Changing a minibinder against a bacterial acylphosphatase

A tryptophan, with its broad aromatic ring, stands on a helix of the target, next to an arginine and just beyond a glycine-rich loop. The target is a bacterial acylphosphatase, and the binder is a helical protein of 89 residues. All structures and binding effects here are model predictions, so experiments could show something different.

Target sequence: MKGTRWLFSGRVQGVGFRWTCAERARLLGLDGWVRNLPDGRVEVLAQGPAGLVRQLLDHMKSNPGSIHVDTVTESPEPAEPAEPGFRVRR

Starting binder: MNLSKEERKEVAEKFIKLAEKFLELAEKEGLDYSAEYLEILKEDIEFNLKRGYSLEDLLAPYNFVKGVDSEELKEFKKEFDEIFNKAVN

The two are predicted to dock like this:
């Protein structure tokens, strides 16, 4: 199981990003979370099979709905137990 | 299509009521994060109203709930569809 952390910049807050991300992640069976950052970016942690984690990233980068991603910063997340399911966090 | 600021708020309030009903149903099915999702939807809508984004952006959360097949939601969906169709025409 792999964990990946992303930081999304662009038109990503107030446009349904967190909801869209969580719904797609649940459909893919991924664990993790998504949250808004005070600086206007959106942070995502996704854990699961690498191919499905990539599908989530590709979906969000396809600018679904009113979302418009300018940049994504990706880093590996250190292994820590994720609660089952995908959640929106504070 | 150009809704007034007041009309955009009215559409948003109706959508919030639909989302509340949808999330009540989801909570009965064991999704115990549904109150958190409601707050997130409200935050996004408030952000949109403040920024004056397009009508499509204002209704983005509606696209998520459109695929839910629920008899309880059909009347609310019809009301949103009527308002949306008037706004884009």
């Amino acid at each position: 199981m792999k964990g990946t952390r992303w930081l999304f910049s662009g038109r990503v807050q107030g446009v349904g990003f967190r909801w869209t991300c969580a719904e797609r992640a649940r459909l893919l069976g991924l664990d993790g979370w998504v949250r808004n950052l005070p600086d206007g970016r959106v942070e995502v942690l996704a854990q699961g099979p690498a191919g499905l984690v990539r599908q989530l990233l590709d979906h969000m980068k396809s600018n679904p709905g009113s979302i418009h991603v300018d940049t994504v910063t990706e880093s590996p997340e250190p292994a820590e137990p994720a609660e089952p399911g995908f959640r929106v966090r504070r | 299509m150009n809704l007034s600021k007041e009309e955009r708020k009215e559409v948003a309030e109706k959508f919030i009521k639909l989302a509340e009903k949808f999330l009540e149903l989801a909570e009965k099915e064991g999704l115990d994060y549904s109150a958190e999702y409601l707050e997130i939807l409200k935050e996004d809508i408030e952000f949109n109203l403040k920024r004056g984004y397009s009508l499509e952006d204002l209704l983005a959360p509606y696209n998520f709930v459109k695929g839910v097949d629920s008899e309880e939601l059909k009347e609310f969906k019809k009301e949103f569809d009527e308002i949306f169709n008037k706004a884009v025409n």

The starting design has no reliably predicted placement on the target. Each round makes replacements in the binder, always working from the best design so far.

Round 1 is E10A+Y37F+S54K, and the predicted call is no difference. The binder loses an acid from helix 1 and a hydroxyl from helix 2, and gains a lysine in a loop. Its position is uncertain before and after, so there are no contacts to interpret. The starting design stays.

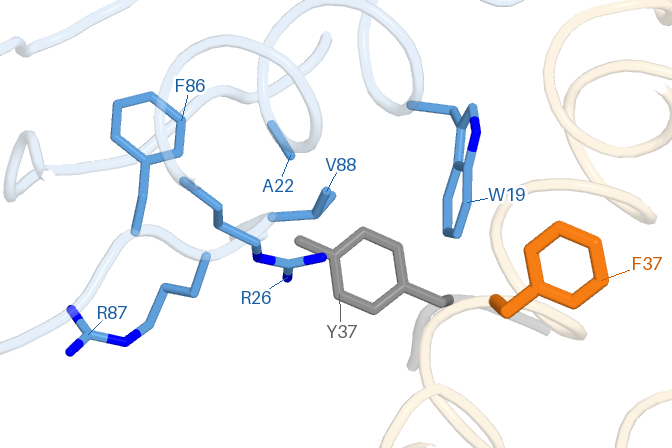
Y37F near target W19, R26 and V88, with the old side chain in gray, the new one in orange and target residues in blue. Here and below, any dashes link polar atoms that lie close in one sampled model; the text counts only contacts that most of the models share.

After E43A+A60R in round 2, the predicted affinity for the target is lower. Helix 2 gives up a carboxylate and helix 3 takes on a long, positive side chain. Both shift the binder toward positive charge, but without a settled complex the cause of the drop is open. The pair is discarded.

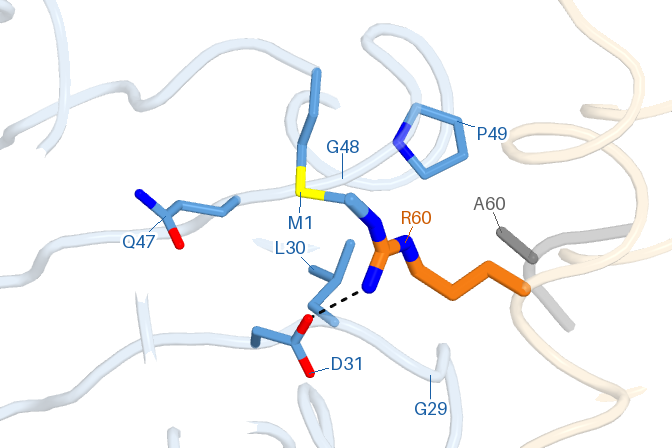
A60R near target L30, D31 and Q47, with the old binder laid onto the new pose.

In round 3, the binder bearing D44G+S54V is predicted to underperform the best design so far. Glycine removes an acid from helix 2 and can loosen a helix, while valine makes the loop more hydrophobic. No dependable contacts distinguish these effects, and neither replacement is kept.

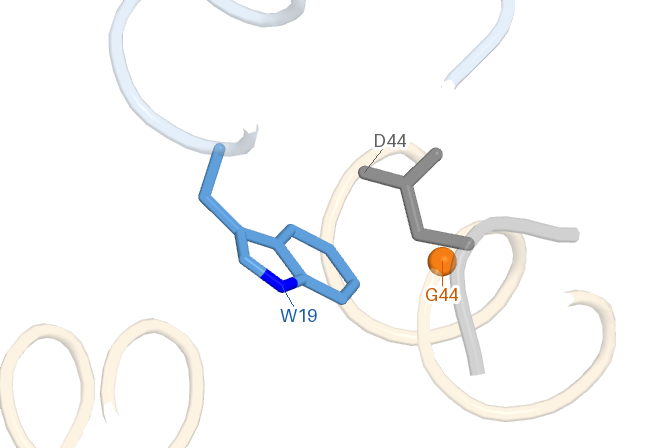
D44G near target W19, with the old binder laid onto the new pose.

Round 4 tries Y37I+N48Q, with a computed call of no difference. On helix 2, a ring becomes a branched aliphatic group and an amide gains some reach. The binder still finds no definite site, and the starting design remains in place.

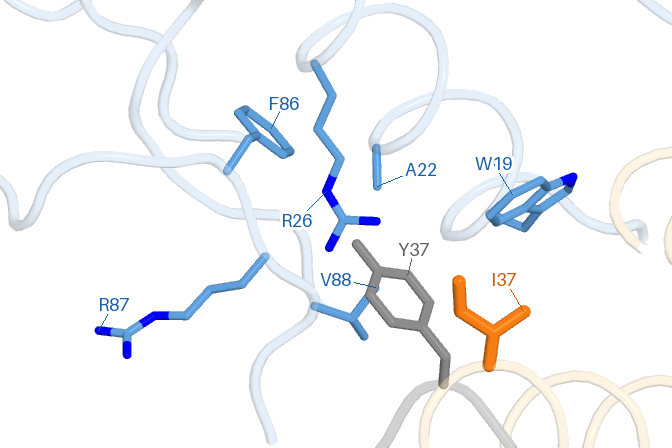
Y37I near target W19, A22, R26 and V88.

After F22Y+F64W in round 5, the modelled affinity is about the same. Both positions stay aromatic, with a hydroxyl added in helix 1 and a larger ring system in helix 3. The extra surface brings no clear docking, and the pair is set aside.

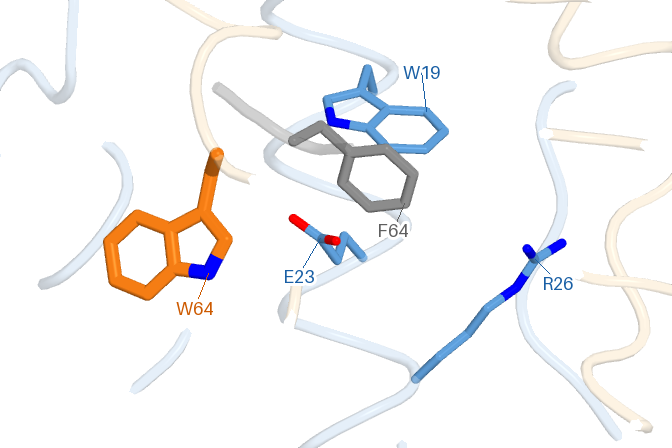
F64W near target W19, E23 and R26.

The round 6 binder, bearing Y33L+E43R, is expected to underperform the best design so far. Helix 2 loses a tyrosine and has one charge reversed. Its placement remains unresolved, though this is the second decline that includes losing the binder's E43. The replacements are dropped.

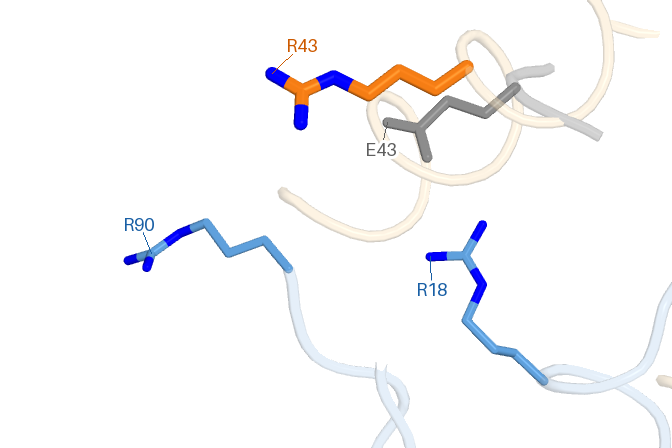
E43R near target R18 and R90.

For D44N+D57N in round 7, the predicted call is worse. Asparagine keeps nearly the shape of aspartate but lacks its charge, here on both helix 2 and helix 3. That suggests negative charge matters at one or both positions, although no trustworthy contacts back the inference. Both aspartates stay.

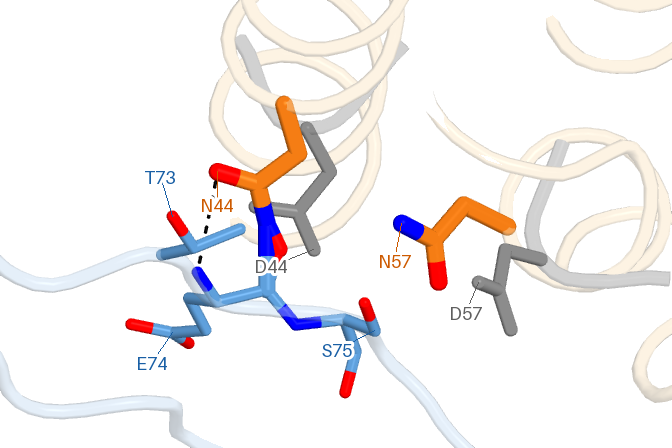
D44N+D57N near target T73, E74 and S75, with the old binder laid onto the new pose.

After E43Q+D44Q+F64V in round 8, the computed affinity is lower. Neighboring acids on helix 2 become neutral amides, and helix 3 loses an aromatic ring. The complex is still too uncertain to divide the blame, and the set is discarded.

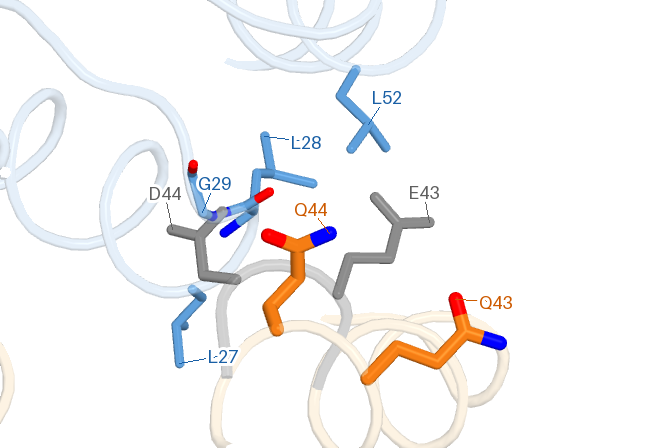
E43Q+D44Q near target L27, L28, G29 and L52, with the old binder laid onto the new pose.

Round 9 gives a binder bearing L41M+E43R, predicted to do worse than the best design so far. Methionine is a fairly mild substitute for leucine, so the repeated charge reversal on helix 2 is the likelier cause. There is no firm interface to check this against, and the starting design stays.

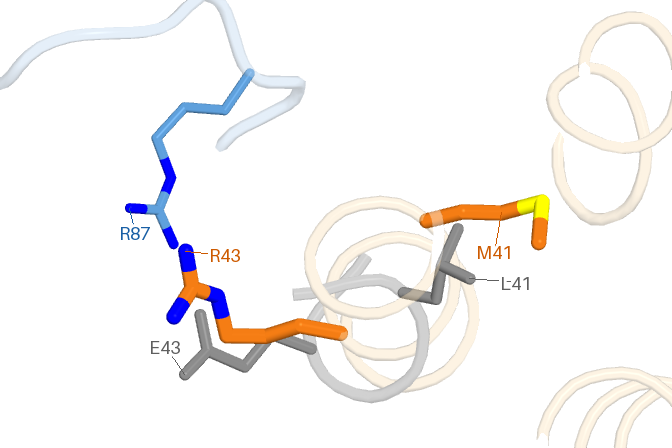
L41M+E43R near target R87, with the old binder laid onto the new pose.

Round 10 combines Y33L+E36L+A60L, and the modelled call is no difference. The added leucines on helices 2 and 3 do not settle the binder anywhere, and they are not kept. Y33L appears here without a decline, which points tentatively to E43R as the trouble in round 6.

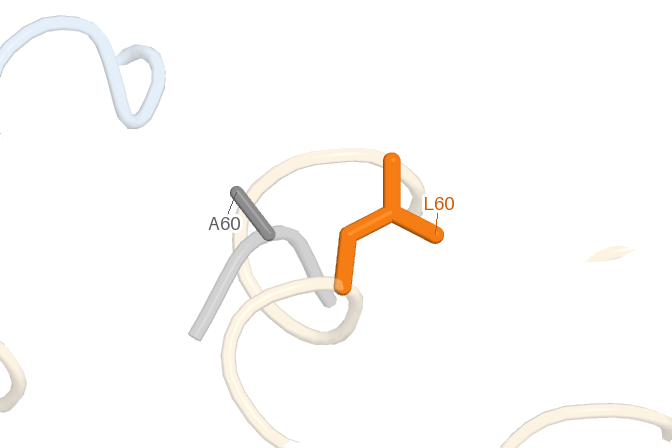
A60L, with the old binder laid onto the new pose and no target residue close enough to draw.

After E43R+N48H in round 11, the expected affinity is lower. Along helix 2, an acid turns basic and an amide becomes an imidazole ring. Contacts remain undefined, but E43R has now accompanied a decline with three different partners. This pair also goes.

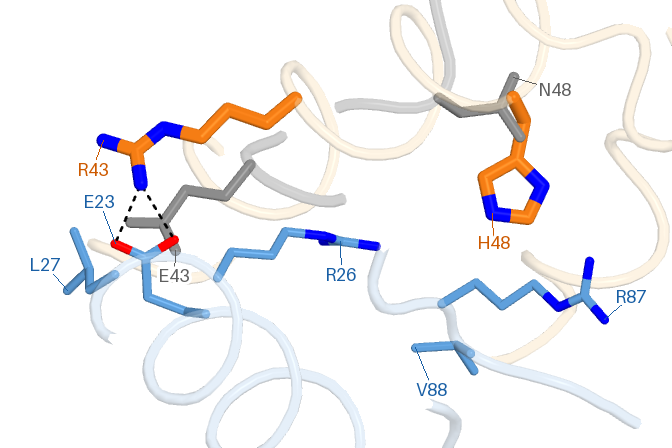
E43R+N48H near target E23, R26, R87 and V88, with the old binder laid onto the new pose.

In round 12, the binder bearing L23W+D44W underperforms the best design so far in the prediction. Bulky rings replace a leucine on helix 1 and an acid on helix 2. With no secure placement, crowding and lost charge are both possible explanations. Neither tryptophan is retained.

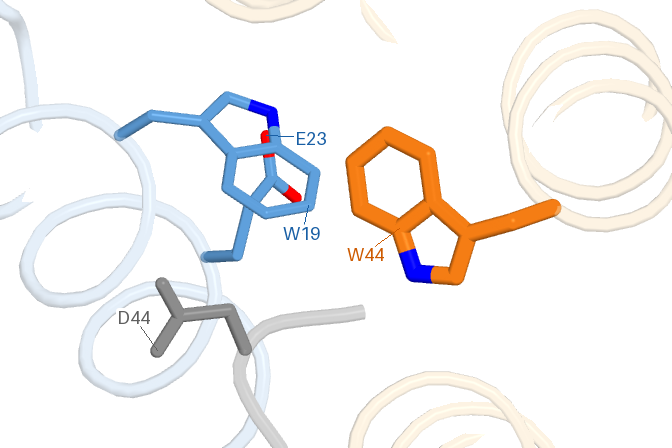
D44W near target W19 and E23, with the old binder laid onto the new pose.

Round 13 is I40V+F64W, with a predicted call of no difference. One hydrophobic side chain shrinks on helix 2 and another grows on helix 3. As in round 5, the larger ring does not produce a well-defined complex, and the starting design is still the best design so far.

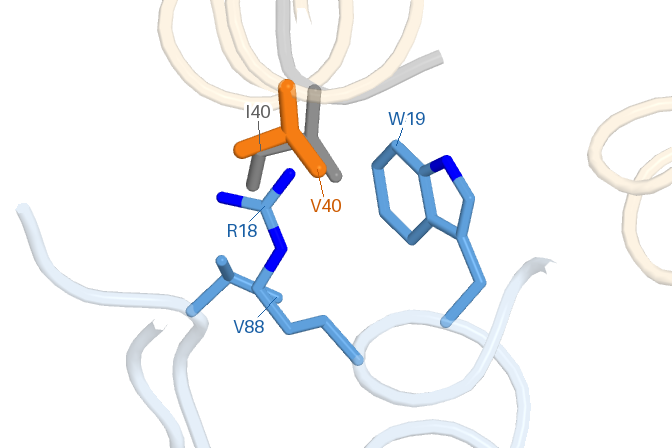
I40V near target R18, W19 and V88.

After L25K+F47L in round 14, the predicted affinity is much higher. The binder, previously unplaced, now adopts a definite position, with its L47 on helix 2 resting against Q13 and G14 in a target loop. Glycine has no side chain, so a partner can come right up to the backbone, and leucine may fit there more easily than a rigid phenyl ring.

The binder's K25, on helix 1, makes no lasting contact with the target. L47 is therefore the more direct explanation, but the two are not tested apart, and an indirect effect of the lysine is possible. Both are carried forward.

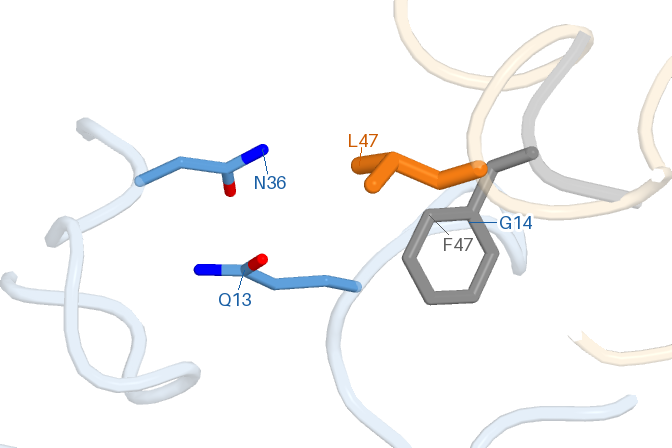
F47L near target Q13, G14 and N36.

The round 15 binder, bearing S34A+S54K, is predicted to outperform the best design so far by a wide margin. Position 34 on helix 2 has no persistent target contact as either serine or alanine. In the loop, the binder's S54 only grazes target S66, and K54 holds no regular contact at all.

What changes is the way the binder sits. Its Y33 gains a hydrogen bond to target E23, its E36 lies against target W19, and its R51 hydrogen-bonds to target Q13. In exchange, binder L47 leaves target G14, and binder Y53 leaves target R11 and V15. Alanine favors helices more than serine does and may steady helix 2, but the contacts do not explain the shift. S54K was also part of the neutral first round, in a different background, so its share is unclear. Both replacements are kept.

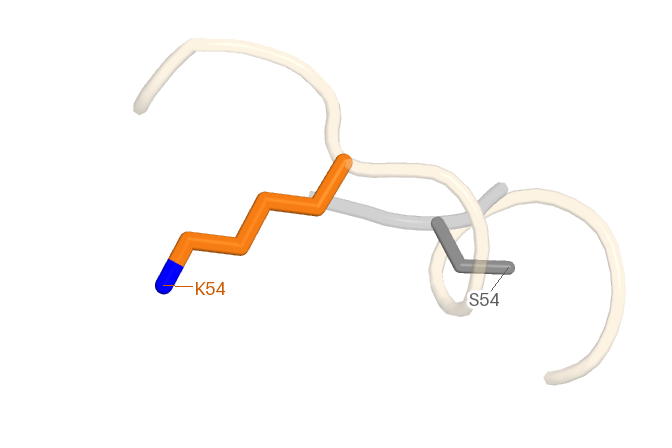
S54K, with the old binder laid onto the new pose and no target residue near enough to draw.

For Y37G+V68L+N85K in round 16, the computed call is better. The binder's Y37 on helix 2 lay against target W19, which G37 now only brushes. Meanwhile loop position 68, out of steady contact as valine, reaches that same tryptophan as leucine. Binder N63 also gains contact with target G65, while position 85 on helix 4 has no sustained contact before or after.

A plausible reading is that removing the tyrosine leaves room around the indole ring and the longer leucine supplies hydrophobic cover in its place. None of the replacements is tested alone, so this does not show that glycine itself helps. All three are carried forward.

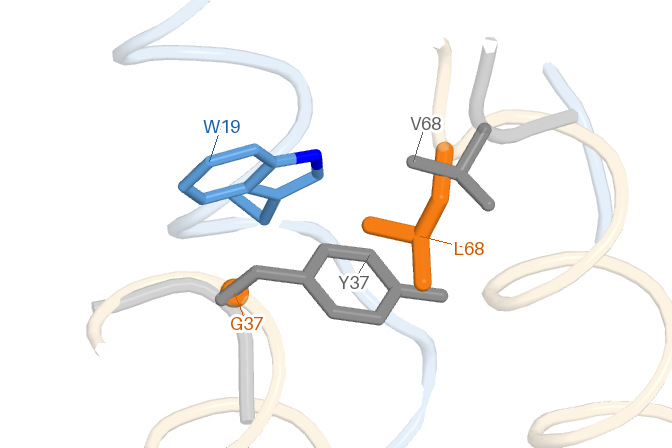
Y37G+V68L around target W19.

After E43R+A60E in round 17, the modelled affinity is much lower. Beforehand, the binder's E43 forms salt bridges with target R18 and R90, and its A60 nestles against target V15. Afterward the binder has no reliable position. Arginine at 43 would face positive charges where glutamate attracted them, which is consistent with the earlier declines whenever this acid was removed. Glutamate at 60 would also push a charge against a nonpolar side chain. Either could contribute, and both are rejected.

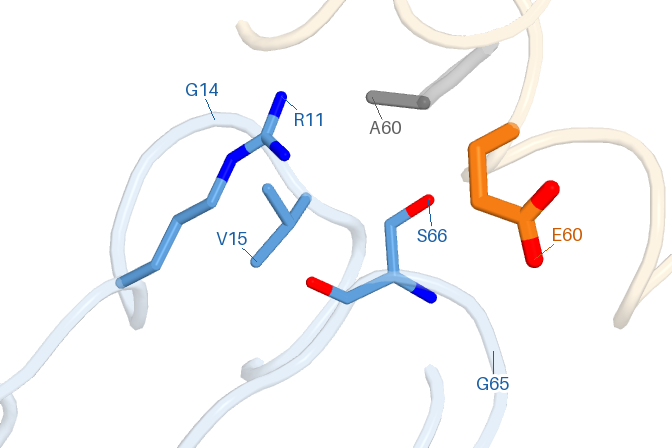
A60E near target R11, V15, G65 and S66.

In round 18, the binder bearing D44K+A60T+N63S is predicted to fall far below the best design so far. The binder's D44 had fitted against target G14, hydrogen-bonded to the backbone of target G16 and formed a salt bridge with target R18. On helix 3, A60 had met target V15, and N63 had touched target G65 and hydrogen-bonded to target S66. With the replacements, the defined complex is lost.

Lysine cannot accept a backbone hydrogen bond through its side chain and would repel the arginine. A need for a short carboxylate at 44 would also fit the declines seen with glycine, asparagine, glutamine and tryptophan there. Still, the branched threonine may crowd the valine and serine may fall short of its partners, so the loss cannot be assigned to one position. The set is discarded.

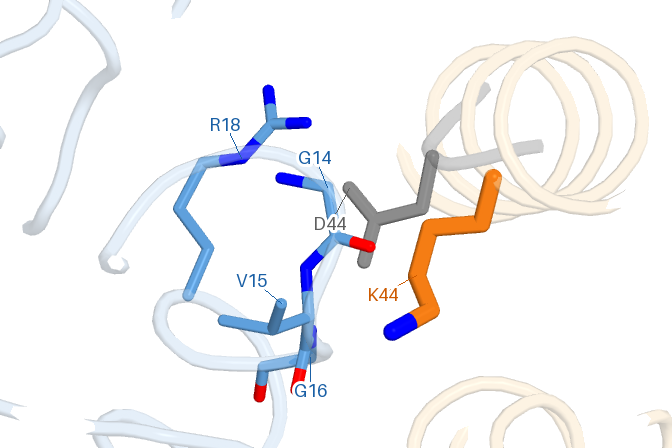
D44K near target G14, V15, G16 and R18.

The best design overall comes from round 16 and carries L25K+S34A+Y37G+F47L+S54K+V68L+N85K. It is predicted to bind far better than the starting design, through a confidently modelled interface.

Final binder: MNLSKEERKEVAEKFIKLAEKFLEKAEKEGLDYAAEGLEILKEDIELNLKRGYKLEDLLAPYNFVKGLDSEELKEFKKEFDEIFKKAVN

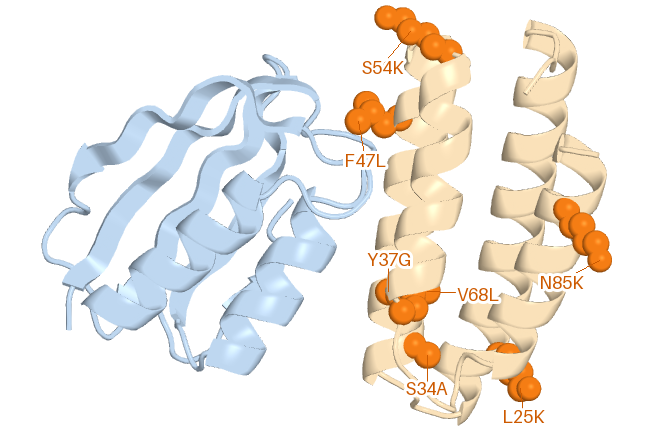
The whole final complex, with the target in pale blue, the binder in pale orange and side chains that differ from the start as orange spheres.

For this target, the predictions favor a binder that brings acids to the arginines, mainly from helices 2 and 3. The strongest evidence concerns binder E43, which pairs with target R18 and R90, and binder D44, which joins target R18 to the backbone of the glycine-rich loop. Every variant lacking either acid is predicted to be worse, though each carries other replacements too. Further salt bridges run from binder E39 to target R90, binder E36 to target R26, and binder E56 and D57 to target R11.

Around target W19, the predictions favor hydrophobic and aromatic cover. Binder Y33, I40, F64 and L68 supply it, along with the side chain of E36, and I40 also reaches target V88. A large ring at binder position 37 appears unnecessary when leucine occupies 68.

Along the target's loops, the favored design pairs modest nonpolar side chains with hydrogen-bonding ones. Binder L47 sits against target Q13, and binder A60 against target V15. Binder N48 bonds to the backbone of target G14, R51 to target Q13 and N63 to target S66, while binder Y33 reaches target E23 on the helix.

The predictions argue against neutralizing or reversing the charges at binder positions 43 and 44, and suggest caution with charged or branched residues at 60. Simply enlarging a ring or adding leucines brings no predicted gain while the binder lacks a defined position. Positions that make no steady target contact, such as 34 and 54, still deserve attention, since replacing them together can change how the whole binder is predicted to sit.